Q: How does the starting nanobody sit on its target, a helix-turn-helix protein from Curtobacterium?

Target: MSASTGELAAVGIDVGAQKPAVARALVCIEARYRGRLTEPEIAAASGYSKRGLQEAFQRDLGIPPSAVVRLLRLHRARTMILANPYQPVGTAAAASGIPHFGRFSGYYRAQYGETPSDTAHAARARLPV

Starting binder: QVQLQESGGGLVQPGGSLRLSCAASGFVFRVNGMSWVRQAPGEGREWVSGIGGTGAVTDYADSVKGRFTIARDNVKNTLYLLMDSLKSDDTAVYYCAKARDWGSYGELSGLDSWGQGTQVTVSS

Predicted structure:
């Protein structure tokens, strides 16, 4: 979908710079990360075995496929919180494909240096009443 | 393929300062967490500092807090360690290391790729 173009770029991954099989895997991830997406499905879409997918991502990106999925989900959740900071942060997480809130906050803090709730509170302060 | 090359080590007097650099290539630097690790002669490796891919999150070993600063330049694909108030105990080979997962930069066991190291010597 054209609406998903640039989400990988927004998190620092240039699909056009990647070898064709990695690029196909990344396109699959970008199209489907919001829902259920398994490593076998990503491998099948790209032509890799499961092990081949893992090795290619570690070699070429430095992170595994699951970390790319997580990165996009965190980015979408942050975008949603910034756009509607009055919604419960767990709602934004669920809509972004994050299955369990328990680990989400830790990963979010590791990426952004604040909790999802901190993002929401700061964003509310910047919105007109 | 991951390539990491440290530079900027040298001989310095106690209380002095150094800036270490690590040139990174062969992977997507800006999505990867990074660490500095050091190894003194005859000792095991010691995790010194880590930084998340965006640079927003940093962490330090207690032994270097307040004296060392980790930083990164995601345009130049370079990791830095700014070392101030150096002590003889800081003498070691310093290694640049890449986290296995973008979030695993806070401990030795989370690192999977290493540079060749640069020697820092603090002599009285």
């Amino acid at each position: 979908m054209s609406a998903s173009t640039g989400e990988l770029a927004a998190v620092g991954i240039d699909v056009g710079a990647q070898k064709p099989a990695v690029a196909r895997a990344l396109v699959c991830i970008e199209a489907r990360y919001r829902g259920r997406l398994t490593e076998p499905e990503i491998a099948a879409a790209s032509g890799y075995s499961k092990r081949g997918l893992q090795e290619a991502f570690q070699r070429d990106l430095g992170i595994p496929p699951s970390a790319v999925v997580r990165l996009l989900r965190l980015h979408r959740a942050r975008t949603m919180i910034l756009a509607n900071p009055y919604q419960p942060v767990g709602t934004a997480a669920a809509a972004s494909g994050i299955p369990h809130f328990g680990r989400f906050s830790g990963y979010y803090r590791a990426q952004y240096g604040e909790t999802p709730s901190d993002t929401a509170h700061a964003a509310r302060a910047r919105l007109p009443v | 393929q991951v390539q990491l090359q440290e530079s900027g080590g040298g001989l310095v007097q106690p209380g002095g300062s150094l800036r270490l650099s690590c040139a990174a290539s062969g992977f997507v630097f800006r999505v990867n967490g990074m660490s500095w690790v050091r190894q003194a002669p005859g000792e095991g490796r010691e995790w010194v500092s880590g930084i998340g891919g965006t640079g927003a999150v940093t962490d330090y070993a207690d032994s270097v807090k307040g004296r060392f600063t980790i930083a990164r330049d995601n345009v130049k694909n370079t990791l830095y360690l700014l070392m101030d108030s150096l002590k003889s105990d800081d003498t070691a080979v310093y290694y640049c290391a890449k986290a296995r997962d973008w979030g695993s930069y806070g401990e030795l066991s989370g690192l999977d790729s290493w540079g060749q190291g640069t020697q820092v010597t603090v002599s009285s």

A: The binder's CDR1 lies against target Gly12, Ile13 and Leu61 to Ile63, and CDR2 meets the helix end at Ala110 to Tyr112. CDR3 sets Trp102 among target Ile63, Ala67, Arg70, Leu74 and Tyr107. Every structure and effect on binding here is computed, not measured. Numbering is sequential along each chain, without an antibody scheme.

Q: The starting binder is the initial parent, the design to beat. What do the mutations Y105F and D112E do to it?

A: Binder Tyr105 hydrogen-bonds to the backbone of target Ala110, and Asp112 grazes target Gln58. Predicted affinity is far lower, with no reliable placement of the binder. Losing the tyrosine hydroxyl may matter, but the longer acid could too.

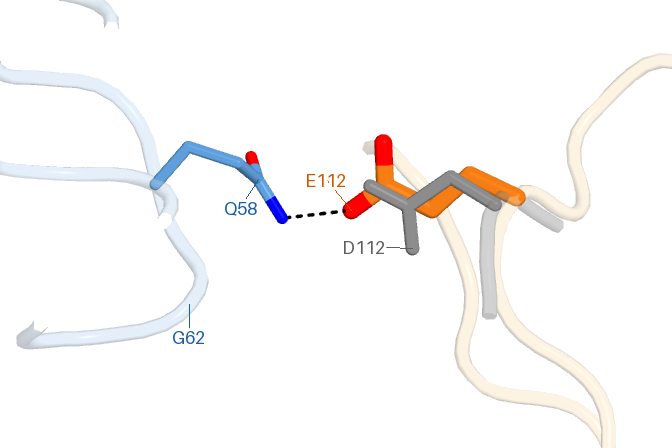
D112E near target Gln58 and Gly62, with the old side chain gray, the new one orange and target residues blue. The close-ups each come from a single predicted structure, whose polar contacts are dashed; the discussion ignores those that don't recur across predictions.

Q: What about T54S and W102L?

A: Binder Thr54 bonds to the backbone of target Gln111, while Trp102 fills its largely nonpolar pocket and bonds to the backbone of target Ala67. The calculation strongly disfavors the pair and leaves the pose unresolved. Serine keeps a hydroxyl, so the likelier cost is leucine, which lacks the indole's breadth and NH.

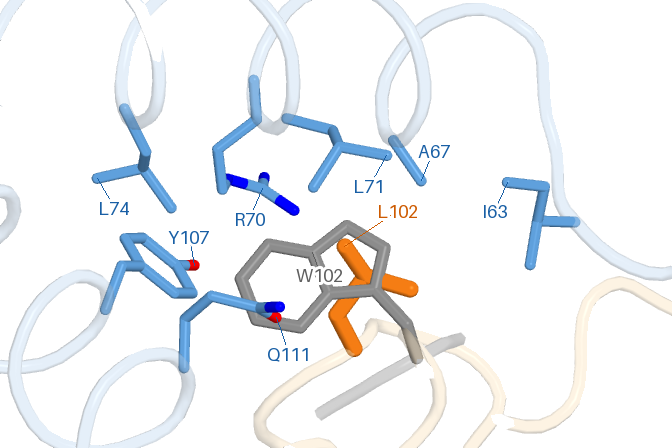
W102L among target Ile63, Ala67, Arg70 and Leu74.

Q: And V28F, K98Q and A99V?

A: Binder Val28 rests on target Leu61, their backbones hydrogen-bonded. Lys98 bonds to the backbone of target Gly62, which Ala99 brushes. The variant is far less likely to bind, by the model, and its contacts are uncertain. Two bulkier side chains may crowd this close approach.

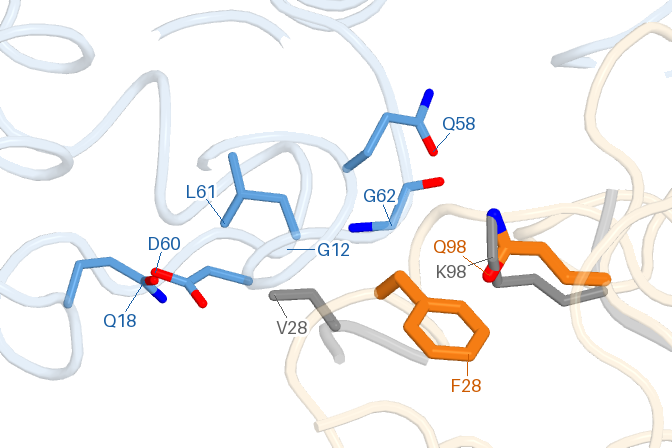
V28F and K98Q laid onto the parent's pose, near target Leu61 and Gly62.

Q: How do T54L and D101I fare?

A: Binder Thr54 has its bond to target Gln111, and Asp101 forms a salt bridge with target Arg70. The modelled interaction gets much weaker, with no settled pose. Hydrocarbon side chains can make neither polar link, a plausible cause.

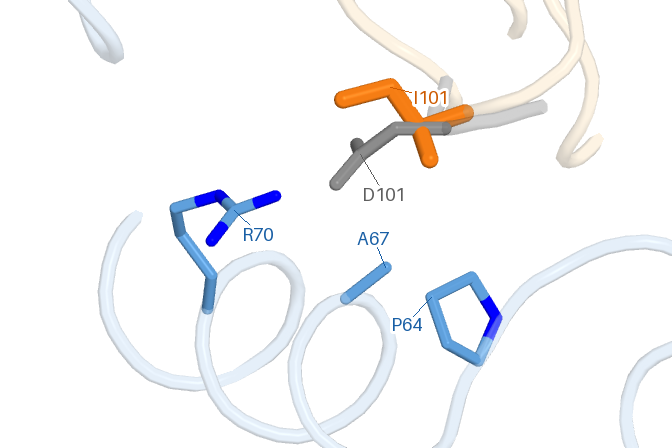
D101I beside target Pro64, Ala67 and Arg70.

Q: What comes of R30Q, R100T and D101W?

A: Binder Arg30 lies against target Gly12, Arg100 bonds through its backbone to target Gln58, and Asp101 pairs with target Arg70. This set is heavily disfavored, and no dependable complex emerges. Replacing the salt bridge with a bulky ring probably contributes.

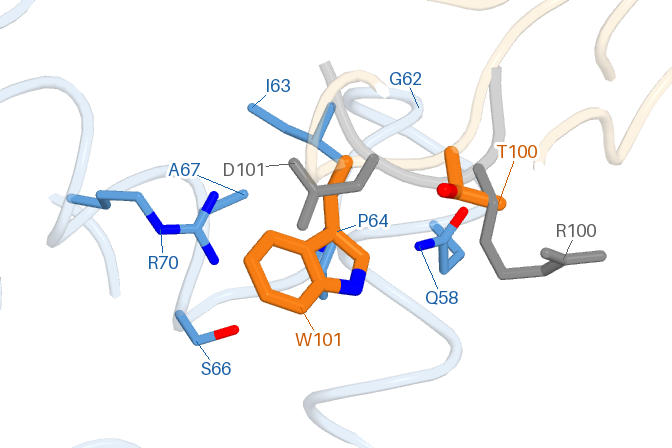
D101W and R100T laid onto the parent's pose, near target Gln58 and Arg70.

Q: And R100K with D112R?

A: Both binder residues meet target Gln58, Arg100 by its backbone and Asp112 only faintly. Predicted affinity drops sharply, leaving the pose in doubt. Lysine could keep a backbone bond, so the charge reversal is suspect, though it is not tested alone.

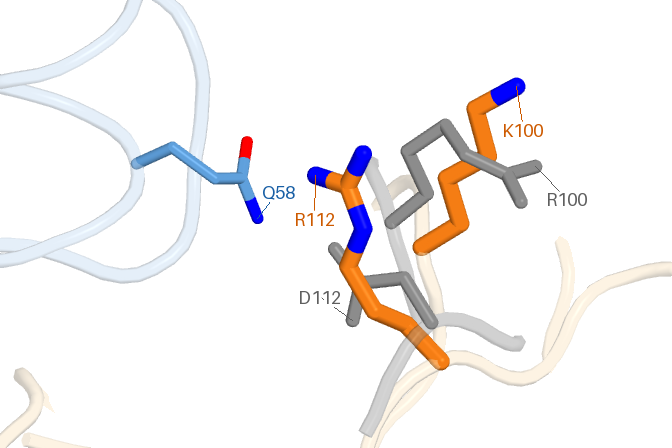
R100K and D112R beside target Gln58.

Q: What happens with G52S and V57G?

A: Binder Gly52 has no consistent contact, and Val57 leans on target Ala110. Predicted affinity is much higher, and this becomes the parent. Ser52 nestles against target Gln111 and bonds to its backbone, while Gly57 skims target Arg109 to Gly113. Binder Tyr105 takes over packing against target Ala110 from Trp102, and Asp112 gains a bond to target Gln58. An added hydroxyl and less bulk may together seat CDR2 better.

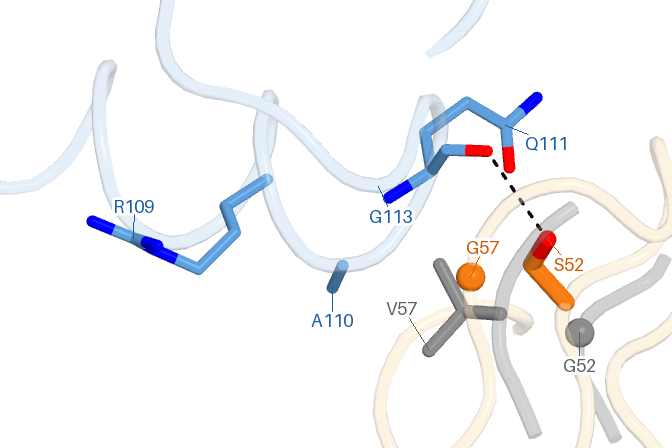
V57G and G52S near target Arg109, Ala110 and Gln111.

Q: From that parent, what about V31I, T54N and R100G?

A: Binder Val31 touches target Gly12, Ile13, Ile63 and Leu71, while Thr54 and Arg100 bond to target Gln111 and Gln58, respectively. The model finds binding far less likely and cannot place the variant reliably. Glycine may loosen CDR3, or asparagine may misalign the bond to Gln111.

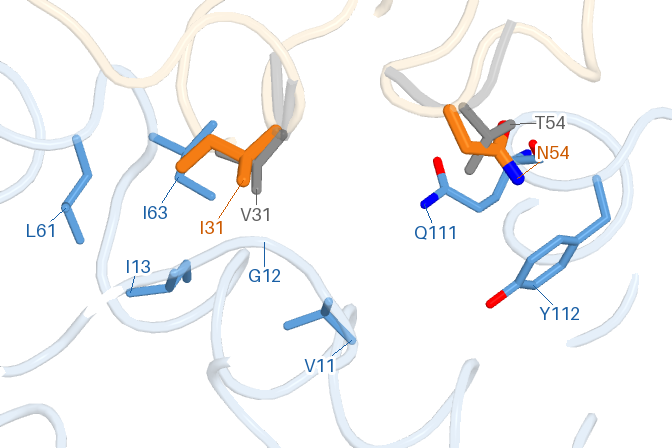
V31I and T54N laid onto the parent's pose, near target Ile13, Ile63 and Gln111.

Q: How about R100S and W102Y?

A: Binder Arg100 has its backbone bond to target Gln58, and Trp102 occupies the pocket, including target Leu71. The calculation strongly disfavors the pair, giving no trustworthy contacts. Tyrosine may underfill the pocket, and arginine may help shape the loop.

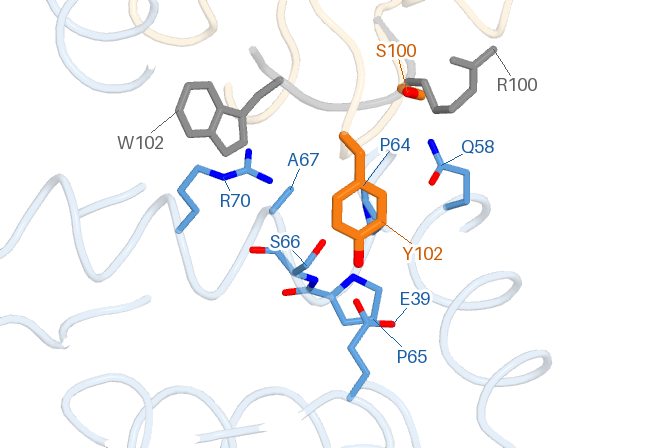
W102Y and R100S laid onto the parent's pose, near target Gln58, Ala67 and Arg70.

Q: What if W102Y comes with R30K and Y105F?

A: Besides Trp102 in its pocket, this alters binder Arg30, on target Gly12, and Tyr105, bonded to target Ala110. The modelled interaction gets weaker. Lys30 still meets Gly12, though binder Val31 no longer does, and Phe105 only brushes Ala110. Tyr102 bonds to target Arg70 but loses Ile63, Ala67 and Tyr107. Poorer pocket filling and lost backbone bonds are likely costs.

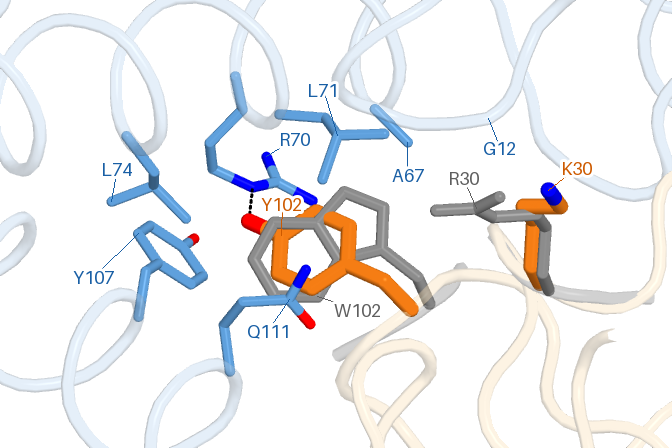
W102Y and R30K with target Gly12, Arg70, Leu71 and Leu74.

Q: And N32L with W102M?

A: Binder Asn32 bonds to the backbone of target Leu61 and touches Gly62, and Trp102 holds the pocket. Predicted affinity is far lower. Leu32 meets target Ile63 instead, and Met102 keeps only target Arg70, Leu71 and Gln111. The bonds to target Gln58 also go. Despite new contacts from binder Arg30 and Thr54, nonpolar packing seems a poor substitute for the old side chains' hydrogen bonds.

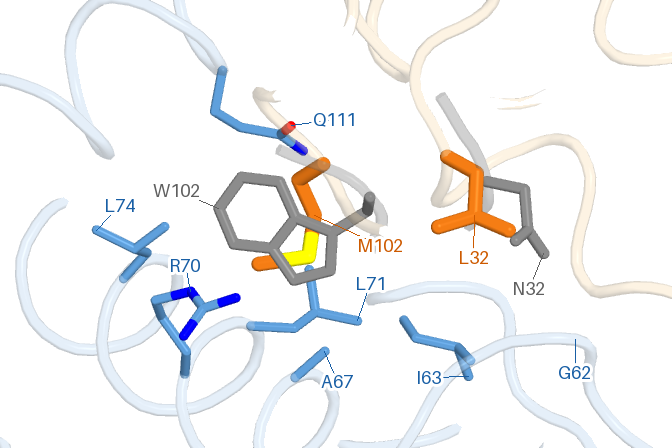
W102M and N32L near target Ile63, Arg70 and Leu71.

Q: What does a round of V31I, G57A and L108I give?

A: Binder Val31 sits by target Ile13 and Ile63, Gly57 skims the helix end, and Leu108 has no regular contact. The calculation favors this variant, which becomes the parent. Ile31 keeps valine's partners, Ala57 touches lightly, and Ile108 stays uninvolved. Binder Arg30 gains a bond to the backbone of target Gly12, while Val28 and Thr54 lose their hydrogen bonds. These contacts do not clearly explain the gain.

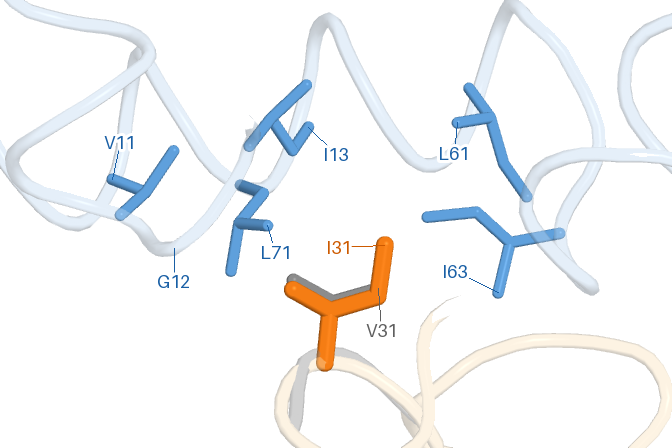
V31I among target Gly12, Ile13, Ile63 and Leu71.

Q: What about F27N and R30Q?

A: Binder Phe27 grazes target Arg59 to Gly62, and Arg30 bonds to target Gly12. Binding is much less likely, by the model. Asn27 just reaches target Asp60, and Gln30 hardly meets Gly12. Binder Ile31 loses target Leu71, and Asn32 shifts its bond from target Leu61 to Gly62. CDR1 appears to slip, although Thr54 regains its bond.

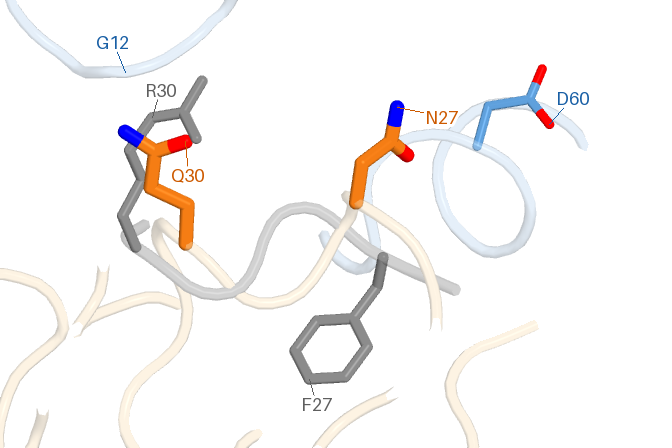
F27N and R30Q near target Gly12 and Asp60, with the parent laid onto the new pose.

Q: And R30L with Y105F?

A: Binder Arg30 and Tyr105 bond to the target backbone at Gly12 and Ala110. The modelled interaction weakens greatly, and no clear pose remains. Neither new side chain can donate a hydrogen bond, which may be why.

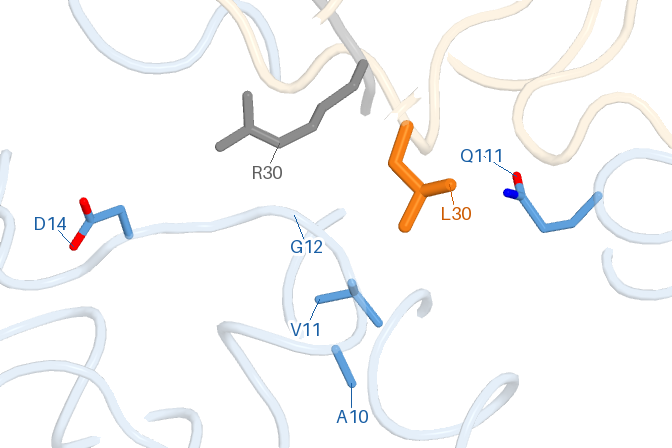
R30L near target Ala10, Val11 and Gly12.

Q: How do R30G and D101P compare?

A: Binder Arg30 holds target Gly12, and Asp101 pairs with target Arg70. Predicted affinity falls steeply, with the placement uncertain. Both polar side chains disappear, and glycine and proline may also reshape their loops.

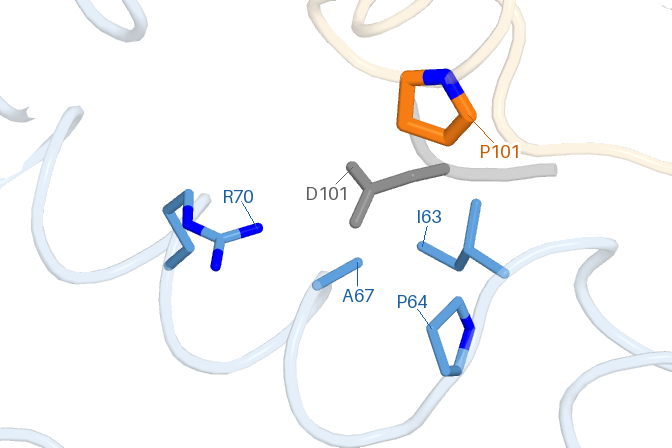
D101P beside target Pro64, Ala67 and Arg70.

Q: What about I31P, G53P and A57G?

A: Binder Ile31 contacts target Gly12, Ile13, Ile63 and Leu71, Gly53 has no stable partner, and Ala57 brushes the helix end. The modelled interaction gets stronger, so all three carry forward. Pro31 keeps target Ile13 and Ile63, Pro53 presses against target Gln111, and Gly57 touches lightly. Binder Thr54 bonds to Gln111 through both backbone and side chain, Arg30 moves its bond to target Ala10, and Trp102 loses target Tyr107. The prolines may stiffen the loops in a suitable shape, though neither is tested alone.

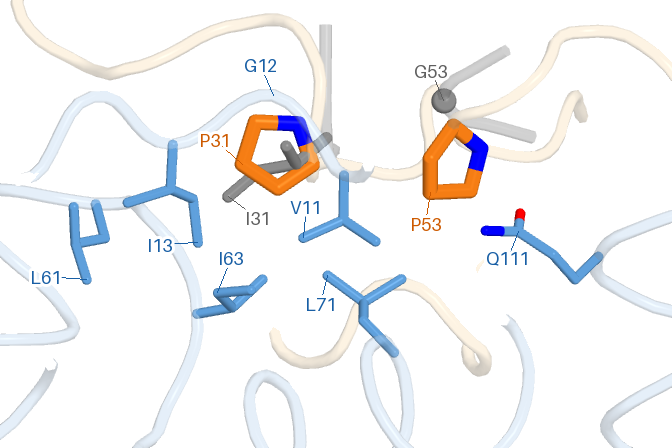
I31P and G53P with target Ile13, Ile63 and Gln111.

Q: And S52E with T54I?

A: Binder Ser52 and Thr54 both bond to target Gln111, and Thr54 also touches target Tyr112. The pair is strongly disfavored by the calculation, with no credible pose. Both hydroxyls are gone, and glutamate may be repelled by backbone carbonyls at the helix end.

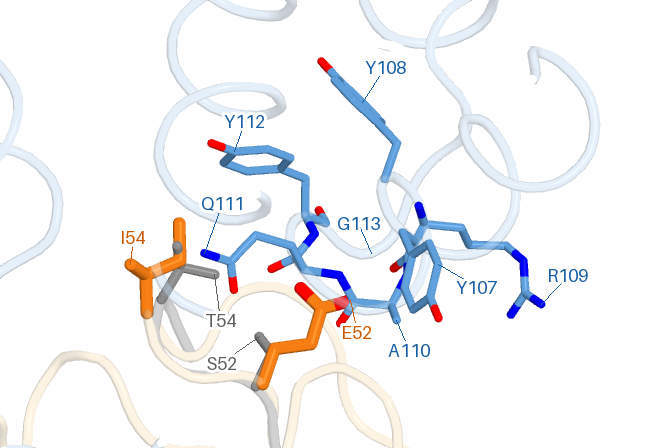
T54I and S52E laid onto the parent's pose, near target Ala110, Gln111 and Tyr112.

Q: What do R30F, S52G and T54M do?

A: Binder Arg30 bonds to the backbone of target Ala10, and Ser52 and Thr54 to that of Gln111. Predicted affinity is much lower, and the complex is poorly defined. Removing these hydrogen-bond donors together is the probable reason.

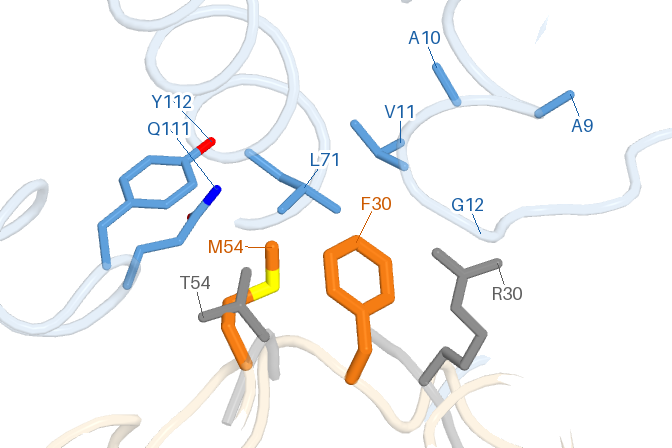
R30F and T54M near target Ala10, Gly12, Gln111 and Tyr112.

Q: Which design ranks highest overall?

A: The one from the I31P, G53P and A57G round, with predicted affinity far above the start. It differs from the starting binder by V31P, G52S, G53P, V57G and L108I.

Its sequence: QVQLQESGGGLVQPGGSLRLSCAASGFVFRPNGMSWVRQAPGEGREWVSGISPTGAGTDYADSVKGRFTIARDNVKNTLYLLMDSLKSDDTAVYYCAKARDWGSYGEISGLDSWGQGTQVTVSS

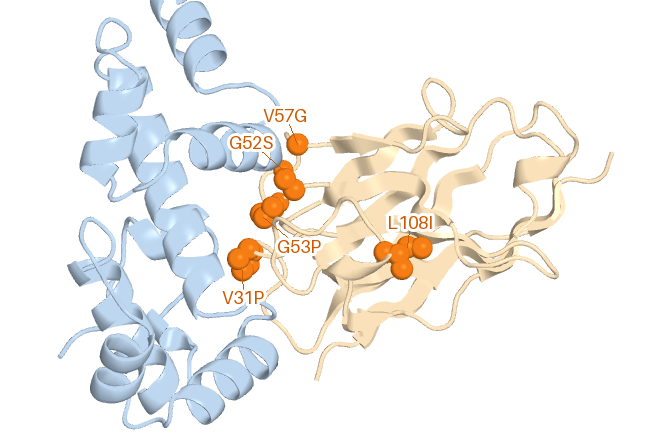
The whole final complex, with the target pale blue, the binder pale orange and side chains that differ from the start as orange spheres.

Q: So what does this target want from a binder?

A: The predictions favor a filled nonpolar pocket surrounded by hydrogen bonds to the target's backbone. In the binder's CDR3, that means Trp102 in the pocket, acidic Asp101 opposite target Arg70, and the donors Lys98 and Tyr105 at target Gly62 and Ala110, with Arg100 and Asp112 kept beside target Gln58. In CDR1, they favor the donors Arg30 and Asn32 around a nonpolar residue such as Pro31. In CDR2, they favor small hydroxyls at Ser52 and Thr54, with Pro53 against target Gln111 and little bulk at position 57.

They disfavor variants that shrink Trp102, remove the salt bridge or trade these donors for nonpolar side chains. Because every round combines mutations, each single-position preference remains an inference.